# Tuning a minibinder against a hemerythrin-like domain

The target, a hemerythrin-like domain-containing protein from Agaricineae: MDTDQAEIEMKQWNRLADRMDMFHNMFKDDFNQLYDLADGSFDKLGLGLSGYLQLAQSLINHLTLHHNLEERYIFPSLGEYLPQFSKSVNGAHLQSHHDIHEGLESLGSLVKKWSKDPSHYSPNEMRQCLDGFREVLFHHLDEEVRDLQGENLMKYMTLQDVNRITV

The 88-residue starting binder: QRFNEKSAEKFRVRADQVARLYEQGLSTDEALEYVESFFRYFVDDDEDFEEMKRIFKNFVEKLDAEEFKRDFDKLLEKILEKEKARRQ

Co-folded model of the target and the binder:
Amino acid sequence: MDTDQAEIEMKQWNRLADRMDMFHNMFKDDFNQLYDLADGSFDKLGLGLSGYLQLAQSLINHLTLHHNLEERYIFPSLGEYLPQFSKSVNGAHLQSHHDIHEGLESLGSLVKKWSKDPSHYSPNEMRQCLDGFREVLFHHLDEEVRDLQGENLMKYMTLQDVNRITV
Amino acid sequence: QRFNEKSAEKFRVRADQVARLYEQGLSTDEALEYVESFFRYFVDDDEDFEEMKRIFKNFVEKLDAEEFKRDFDKLLEKILEKEKARRQ
């Protein structure tokens, strides 16, 4: 097998991980931005509290949609080969989604509270909320990508199987 | 967030994902919501947003994924050119 063919096949094997990692880095960046700006630094960017809360709501919405799409359409296809994506054995990724969504619910409650009464904004309360699910979120986002690496998929799937999965 | 080449590449990948999932049974409402929320995340211009919706509606009517991705890429390039002009 020549070097060009091997490189092409490795890219095909890694397609799912590479796409997932692209989107996951966006979520990590947005989370870190919320964390860093929580001290009021959002005013230095011209956002005001209202703009900052809109960023928080945007992250909530986008992560929720991303996870819903995974659970309904992507994970069932993967779960046939990889038990960590399966519903039938309490797949680790579904449990992580549950834990993350609990954190997003807490964040949504704070966004709603401070939208109604901006004078109660508390940097400490915001960072405590974010710290409550930060580790689960970042570990999960990395673990999903790790599970989708080509060298792992080769153990369970053919390349034709991989090519049929949408991520 | 500011629209740039990295944003545009993410949109191209997302457009391909949405087209493929739609063919696999993703509902029209879900697909549109997914495209709209992702697009609005980076792009605030209402005219560009309405053009994106028009491109998606055309995809749903024709089910031509290549045309959809081509039309979407043209919109992204137009937005990139507007952003480059604004920064100068």
């Amino acid at each position: 097998m020549d070097t060009d063919q091997a490189e092409i096949e490795m890219k095909q094997w890694n397609r799912l991980a590479d796409r997932m990692d692209m989107f996951h880095n966006m979520f990590k960046d947005d989370f870190n931005q919320l964390y860093d700006l929580a001290d009021g630094s959002f005013d230095k960017l011209g956002l005001g509290l209202s703009g900052y809360l809109q960023l928080a709501q945007s992250l909530i919405n986008h992560l929720t949609l991303h996870h819903n799409l995974e659970e309904r359409y992507i994970f069932p296809s993967l779960g046939e080969y990889l038990p960590q994506f399966s519903k039938s054995v309490n797949g680790a990724h579904l449990q992580s989604h549950h834990d993350i969504h609990e954190g997003l619910e807490s964040l949504g409650s704070l966004v709603k509270k401070w939208s109604k009464d901006p004078s109660h904004y508390s940097p400490n309360e915001m960072r405590q909320c974010l710290d409550g699910f930060r580790e689960v979120l970042f570990h999960h986002l990395d673990e999903e990508v790790r599970d989708l690496q080509g060298e792992n998929l080769m153990k369970y799937m053919t390349l034709q199987d991989v090519n049929r999965i949408t991520v | 967030q500011r629209f740039n080449e990295k944003s545009a590449e993410k949109f191209r990948v997302r457009a391909d994902q949405v087209a493929r999932l739609y063919e696999q049974g993703l509902s029209t409402d879900e697909a549109l919501e997914y495209v709209e929320s992702f697009f609005r995340y980076f792009v605030d211009d209402d005219e560009d947003f309405e053009e994106m919706k028009r491109i998606f509606k055309n995809f749903v009517e024709k089910l031509d994924a290549e045309e959809f991705k081509r039309d979407f890429d043209k919109l992204l390039e137009k937005i990139l050119e507007k952003e480059k002009a604004r920064r100068q």

The site is mostly helical. On the target, Met22, Phe23, Met26, Leu65, Leu69 and Tyr73 offer hydrophobic surface, Arg19, Asp29, Asp30, His62 and Arg72 offer polar partners, and a loop adds Thr166 and Val167. The binder meets it mainly with helices 1 and 2 and their connecting loop.

All structures and binding outcomes here come from prediction, with nothing measured experimentally. Each round makes two replacements in the template, the best design so far, and is compared with it. Residues not marked as the target's are the binder's.

## Round 1: Arg14→Leu and Leu26→Arg

Arg14 in helix 1 rests on target Phe23, and the loop's Leu26 on target Tyr73. Predicted affinity falls sharply, and no reliable pose emerges. Putting a charge at a hydrophobic contact may be responsible, though neither replacement is isolated.

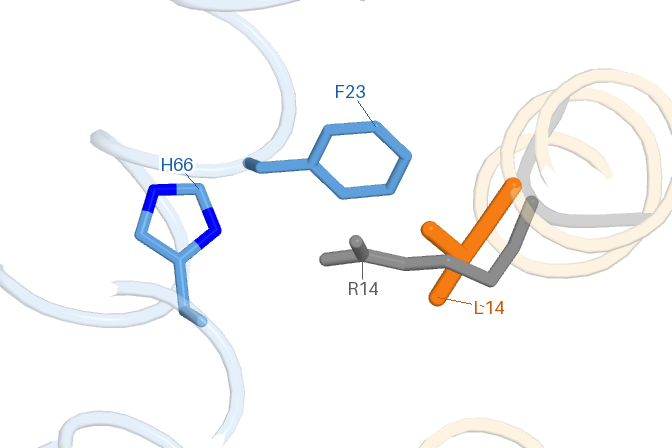
Arg14→Leu overlaid on the template's pose near target Phe23 and His66, with the old side chain gray, the new orange and target residues blue. These views use one predicted model apiece and draw its polar contacts as dashes; the text counts only contacts that most of the models share.

## Round 2: Gln1→His and Lys10→Leu

Gln1 has no consistent partner, while Lys10 in helix 1 lies against target Met22. The variant is predicted to bind more tightly and becomes the template. His1 finds no stable contact here, but Leu10 reaches target Met22 and Met26, and Glu9 joins in on target Met22. Leucine plausibly suits these greasy methionines better than lysine.

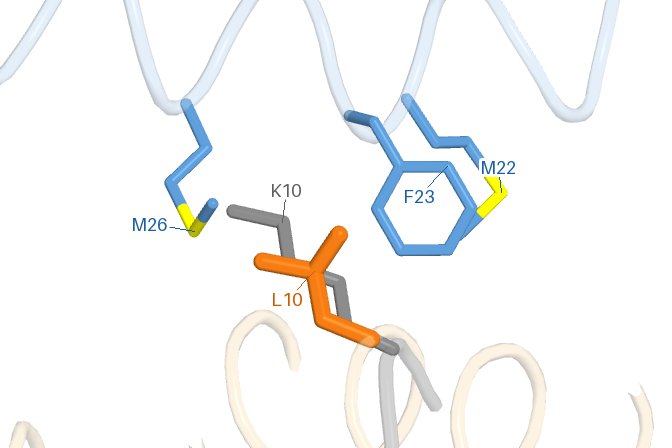
Lys10→Leu beside target Met22, Phe23 and Met26.

## Round 3: Glu30→Asn and Ser37→Gly

In helix 2, Glu30 forms a salt bridge with target Arg72, and Ser37 has a backbone-mediated hydrogen bond with target His62. The pair is predicted to impair binding severely, leaving the pose uncertain. Asparagine lacks the charge, and glycine may loosen the helix.

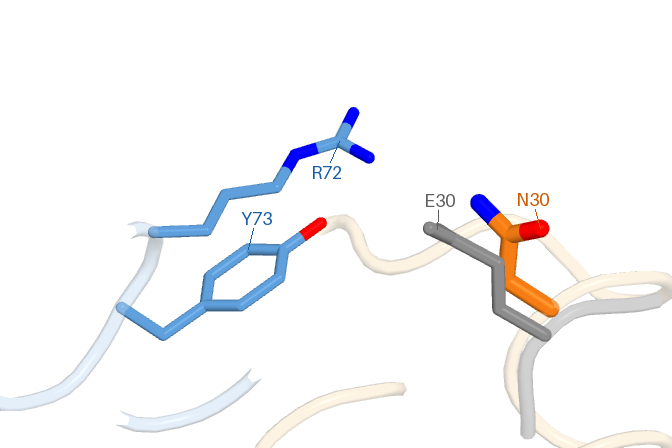
Glu30→Asn overlaid on the template's pose near target Arg72 and Tyr73.

## Round 4: Arg14→Ala and Tyr41→Lys

Arg14 contacts target Phe23. Tyr41 in helix 2 hydrogen-bonds to target Asp30 and touches target Ser58 and His62. Predicted affinity rises, and both replacements carry forward. Ala14 still meets target Phe23, while Lys41 lies along target Met26 and His62 and forms a salt bridge with target Asp30. Either the new charge pair or removing arginine from a hydrophobic spot could help.

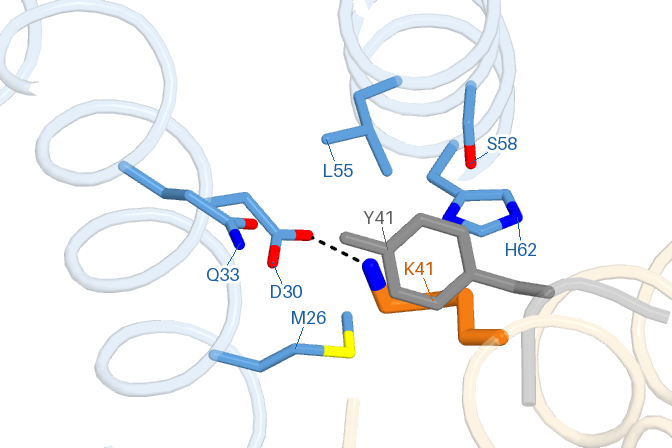
Tyr41→Lys among target Met26, Asp30, Ser58 and His62.

## Round 5: Phe11→Met and Lys84→Arg

Neither Phe11 in helix 1 nor Lys84 in helix 4 consistently touches the target. The replacements are predicted to stabilize the complex, so this becomes the template. The new side chains also lack partners. Phe42 gains contact with target Met26 and Ser37 loses packing against target His62, which does not clearly explain the improvement.

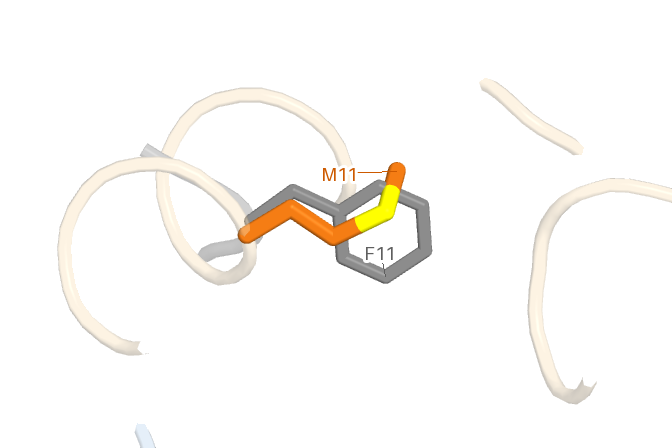
Phe11→Met, with no target residue close enough to draw.

## Round 6: His1→Gln and Asp46→Pro

In this template His1 hydrogen-bonds to target Asp30, while Asp46 in helix 3 has no regular partner. Predicted affinity is essentially unchanged, and the template stays. Gln1 only grazes target Asp30 and Gln33, and Pro46 makes no lasting contact, so the hydrogen bond looks dispensable.

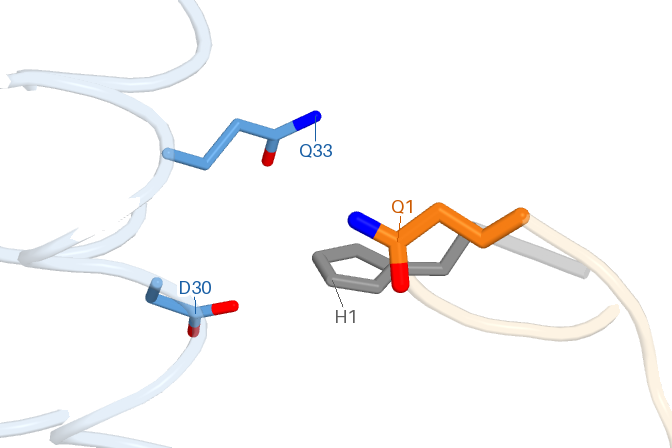
His1→Gln near target Asp30 and Gln33.

## Round 7: Gln17→Leu and Leu26→Arg

Gln17 in helix 1 sits against target Phe23 and Val167, and Leu26 against target Tyr73. This design is predicted to bind far more weakly. Leu17 merely brushes target Leu69 and Thr166. Arg26 keeps the tyrosine contact and hydrogen-bonds to the backbone of target Arg72, but may suffer beside its positive charge. Losing glutamine's packing could matter too.

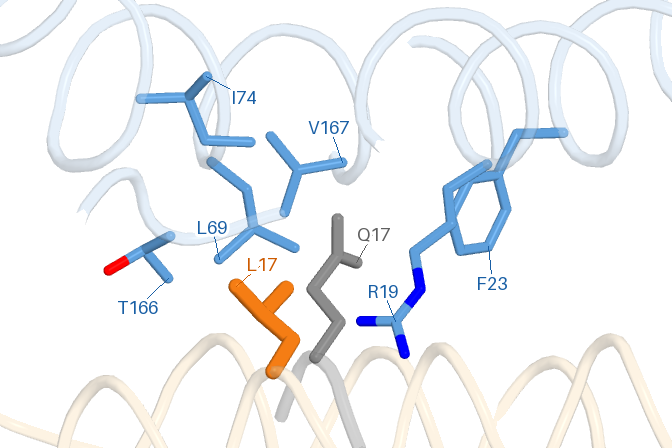
Gln17→Leu among target Phe23, Leu69, Thr166 and Val167.

## Round 8: Glu9→Asp and Leu26→Ala

Glu9 in helix 1 leans on target Met22, and Leu26 on target Tyr73. Predicted affinity falls. Asp9 hardly reaches the methionine, Ala26 still touches the tyrosine, and Ser37 loses its hydrogen bond. Both shorter side chains probably bury less surface.

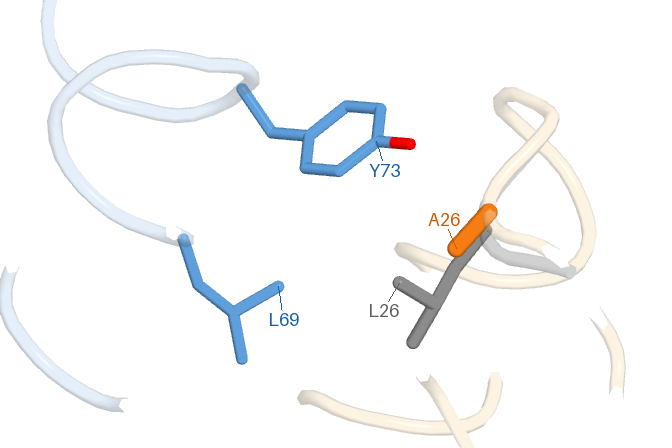
Leu26→Ala near target Leu69 and Tyr73.

## Round 9: Asp16→Asn and Tyr34→His

Asp16 in helix 1 pairs with target Arg19, and Tyr34 in helix 2 covers target Leu65 and Leu69. The changes are predicted to destabilize the complex greatly, and no trustworthy pose remains. Likely costs are the missing charge and a smaller, more polar ring over the leucines.

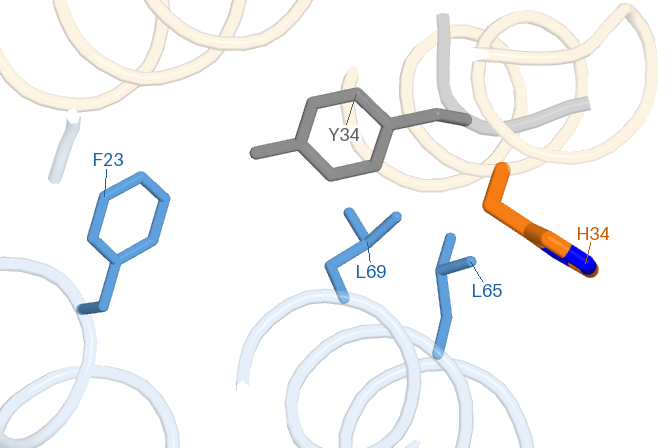
Tyr34→His overlaid on the template's pose near target Phe23, Leu65 and Leu69.

## Round 10: Gly25→Leu and Glu30→Asp

Gly25 in the loop skims target Tyr73, and Glu30 pairs with target Arg72. Predicted affinity drops steeply, with the binder's placement unresolved. Aspartate keeps the charge but may be too short, and leucine may strain the loop.

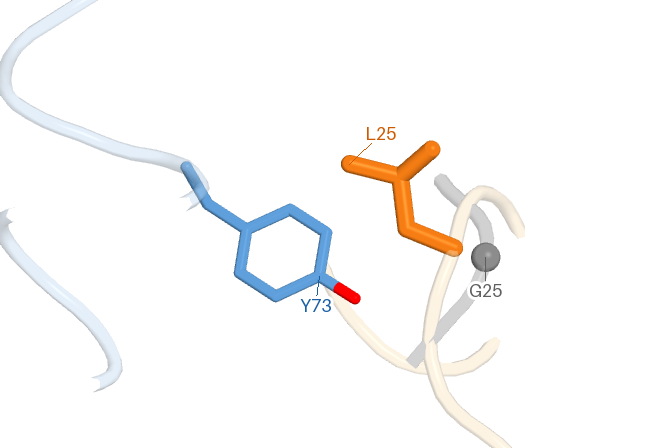
Gly25→Leu overlaid on the template's pose beside target Tyr73.

## Round 11: Glu9→Ile and Phe42→Tyr

Glu9 touches target Met22, and Phe42 in helix 2 touches target Met26. Much weaker binding is predicted. The pose shifts: Tyr42 meets target Phe23, Ile9 has no partner, Leu10 and Val13 leave target Met22, and Ala14 leaves target Phe23. The added hydroxyl or the branched isoleucine may upset the fit.

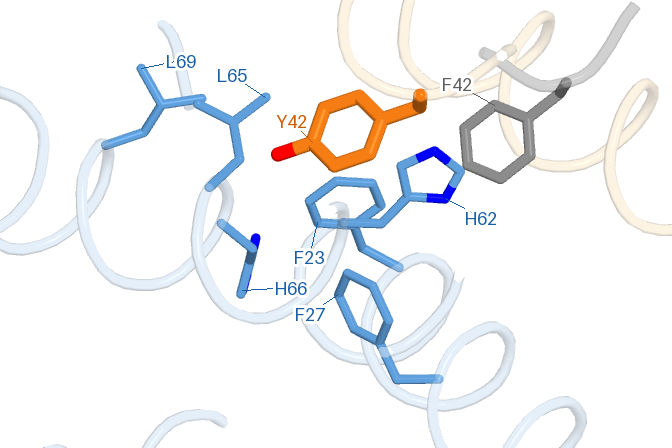
Phe42→Tyr, with the old binder overlaid on the new pose, near target Phe23, Phe27 and His62.

## Round 12: Leu10→Trp and Tyr34→Phe

Leu10 now spans target Met22, Phe23 and Met26, while Tyr34 covers target Leu65 and Leu69. These replacements are predicted to impair binding. Phe34 keeps both leucines, but Trp10 retains only target Met22. Tryptophan may be too bulky to settle in, although the lost tyrosine hydroxyl could contribute.

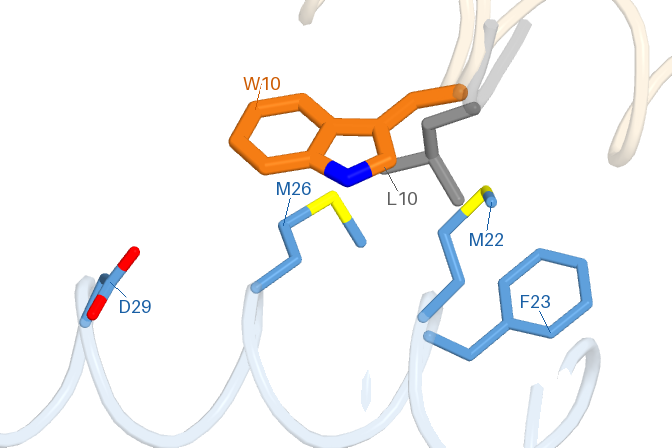
Leu10→Trp beside target Met22, Phe23, Met26 and Asp29.

## Round 13: Ala14→Val and Gly25→Asn

Ala14 contacts target Phe23, and Gly25 lightly touches target Tyr73. Predicted affinity holds level, so the template stands. Val14 keeps its contact, Asn25 gains a backbone-mediated hydrogen bond with the tyrosine, and Gln24 loses its bond to target Thr166. Gain and loss may cancel.

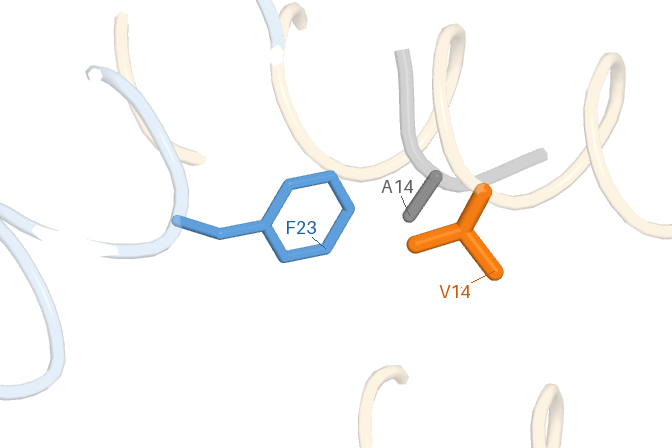
Ala14→Val against target Phe23.

## Round 14: Lys41→Pro and Phe42→Trp

Lys41 pairs with target Asp30 and lies along target Met26 and His62, while Phe42 also meets target Met26. The variant is predicted to bind about as tightly and is not adopted. Pro41 scarcely contacts target Ser58 and His62, and Trp42 stays on the methionine. Either the salt bridge matters little or the larger ring compensates.

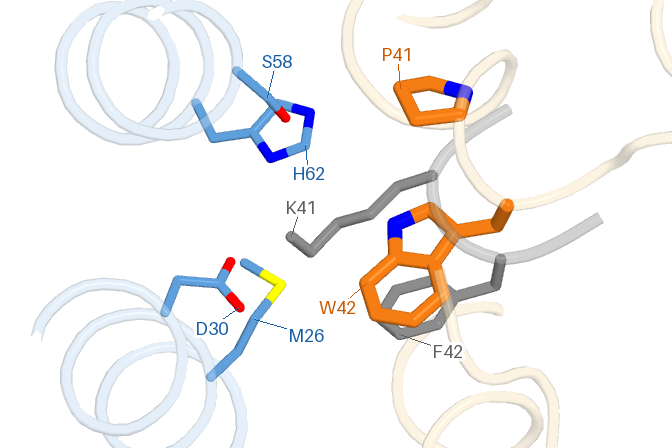
Lys41→Pro and Phe42→Trp near target Met26, Asp30, Ser58 and His62.

## Round 15: Leu21→Asn and Glu30→Met

Leu21 in helix 1 nestles among target Leu69, Tyr73 and Thr166, and Glu30 pairs with target Arg72. A large fall in affinity is predicted. Asn21 makes only glancing contacts, and Met30 lies on target Asn68 instead. Losing hydrophobic packing and a salt bridge together probably explains it.

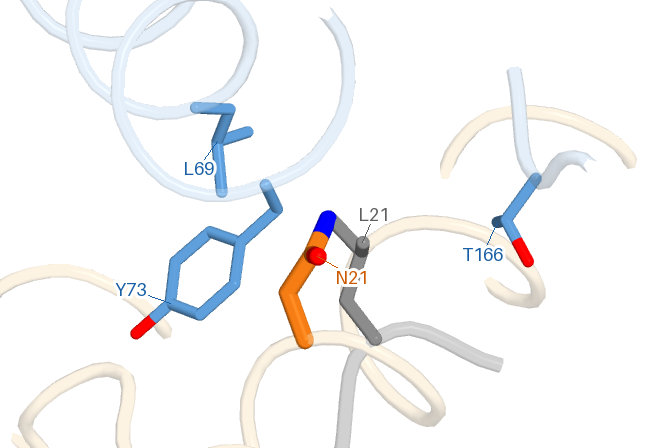
Leu21→Asn among target Leu69, Tyr73 and Thr166.

## Round 16: Gln24→Glu and Tyr34→Glu

Gln24 in helix 1 hydrogen-bonds to target Thr166, and Tyr34 covers target Leu65 and Leu69. The complex is predicted to be strongly destabilized. Glu24 loses its partner, and Glu34 only skims target His62 and Leu65. Trading the ring for a charge is the likelier cause, since round 13 tolerates losing Gln24's bond.

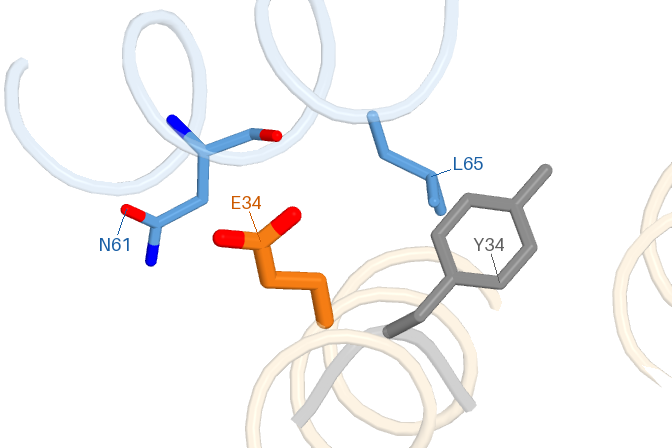
Tyr34→Glu, with the old binder overlaid on the new pose, near target Asn61 and Leu65.

## Round 17: Glu9→Phe and Glu30→Pro

Glu9 rests on target Met22, and Glu30 reaches target Arg72. Binding is predicted to weaken drastically, without a dependable pose. Proline removes the salt bridge and may distort helix 2, while phenylalanine's share is unclear.

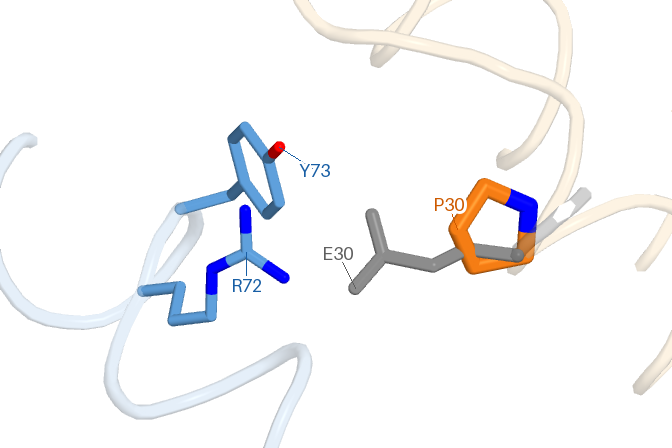
Glu30→Pro overlaid on the template's pose near target Arg72 and Tyr73.

## Round 18: Val13→Arg and Ser37→Glu

Val13 in helix 1 fits against target Arg19, Met22 and Phe23, and Ser37 has its backbone-mediated bond with target His62. Predicted affinity falls. Glu37 adds a hydrogen bond to target Asn61, and Arg13 one to the backbone of target Asp18. However, Arg13 leaves target Phe23 and sits near target Arg19, so repulsion and lost packing may outweigh those gains.

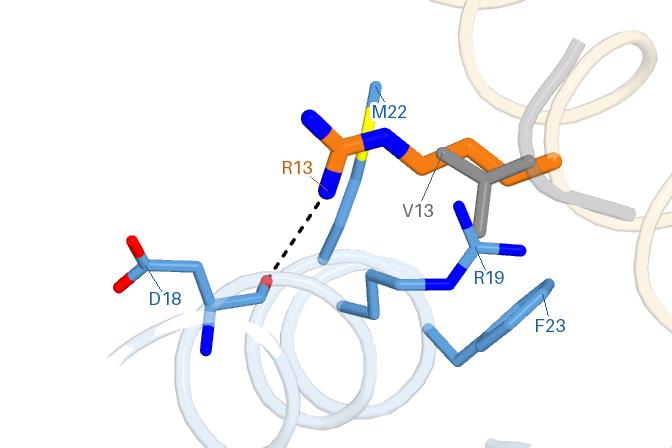
Val13→Arg among target Asp18, Arg19, Met22 and Phe23.

## What this target wants

The best design is the round 5 template: HRFNEKSAELMRVAADQVARLYEQGLSTDEALEYVESFFRKFVDDDEDFEEMKRIFKNFVEKLDAEEFKRDFDKLLEKILEKERARRQ

It carries Gln1→His, Lys10→Leu, Phe11→Met, Arg14→Ala, Tyr41→Lys and Lys84→Arg. It is predicted to bind far more tightly than the start, with a confidently modelled interface.

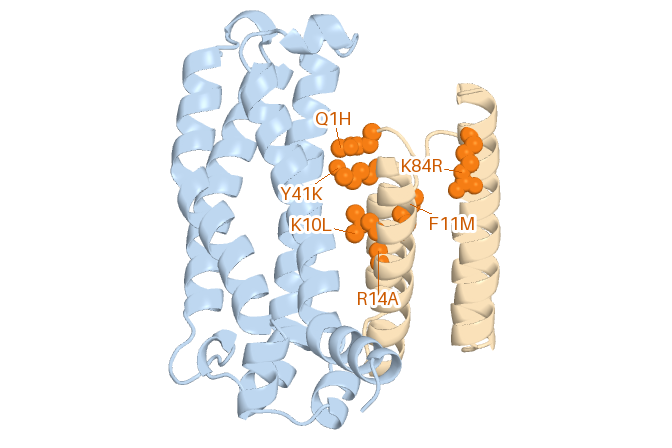
The final complex, with the target pale blue, the binder pale orange and side chains that differ from the start as orange spheres.

Because replacements come in pairs, preferences at single positions are inferences. The predictions favor two hydrophobic patches. Leu10, Val13, a small residue at 14, and aromatic Phe38 and Phe42 cover target Met22, Phe23 and Met26, with Gln17 alongside. Leu21, Leu26 and Tyr34 cover target Leu65, Leu69 and Tyr73.

Around these patches, they favor Glu30 facing target Arg72, since every variant replacing it fares far worse, and more tentatively Asp16 facing target Arg19 and Glu9 along target Met22. Lys41 complements target Asp30 but appears replaceable. The predictions argue against arginine at 13 or 26, tryptophan at 10, tyrosine at 42, and smaller polar side chains at 21 or 34.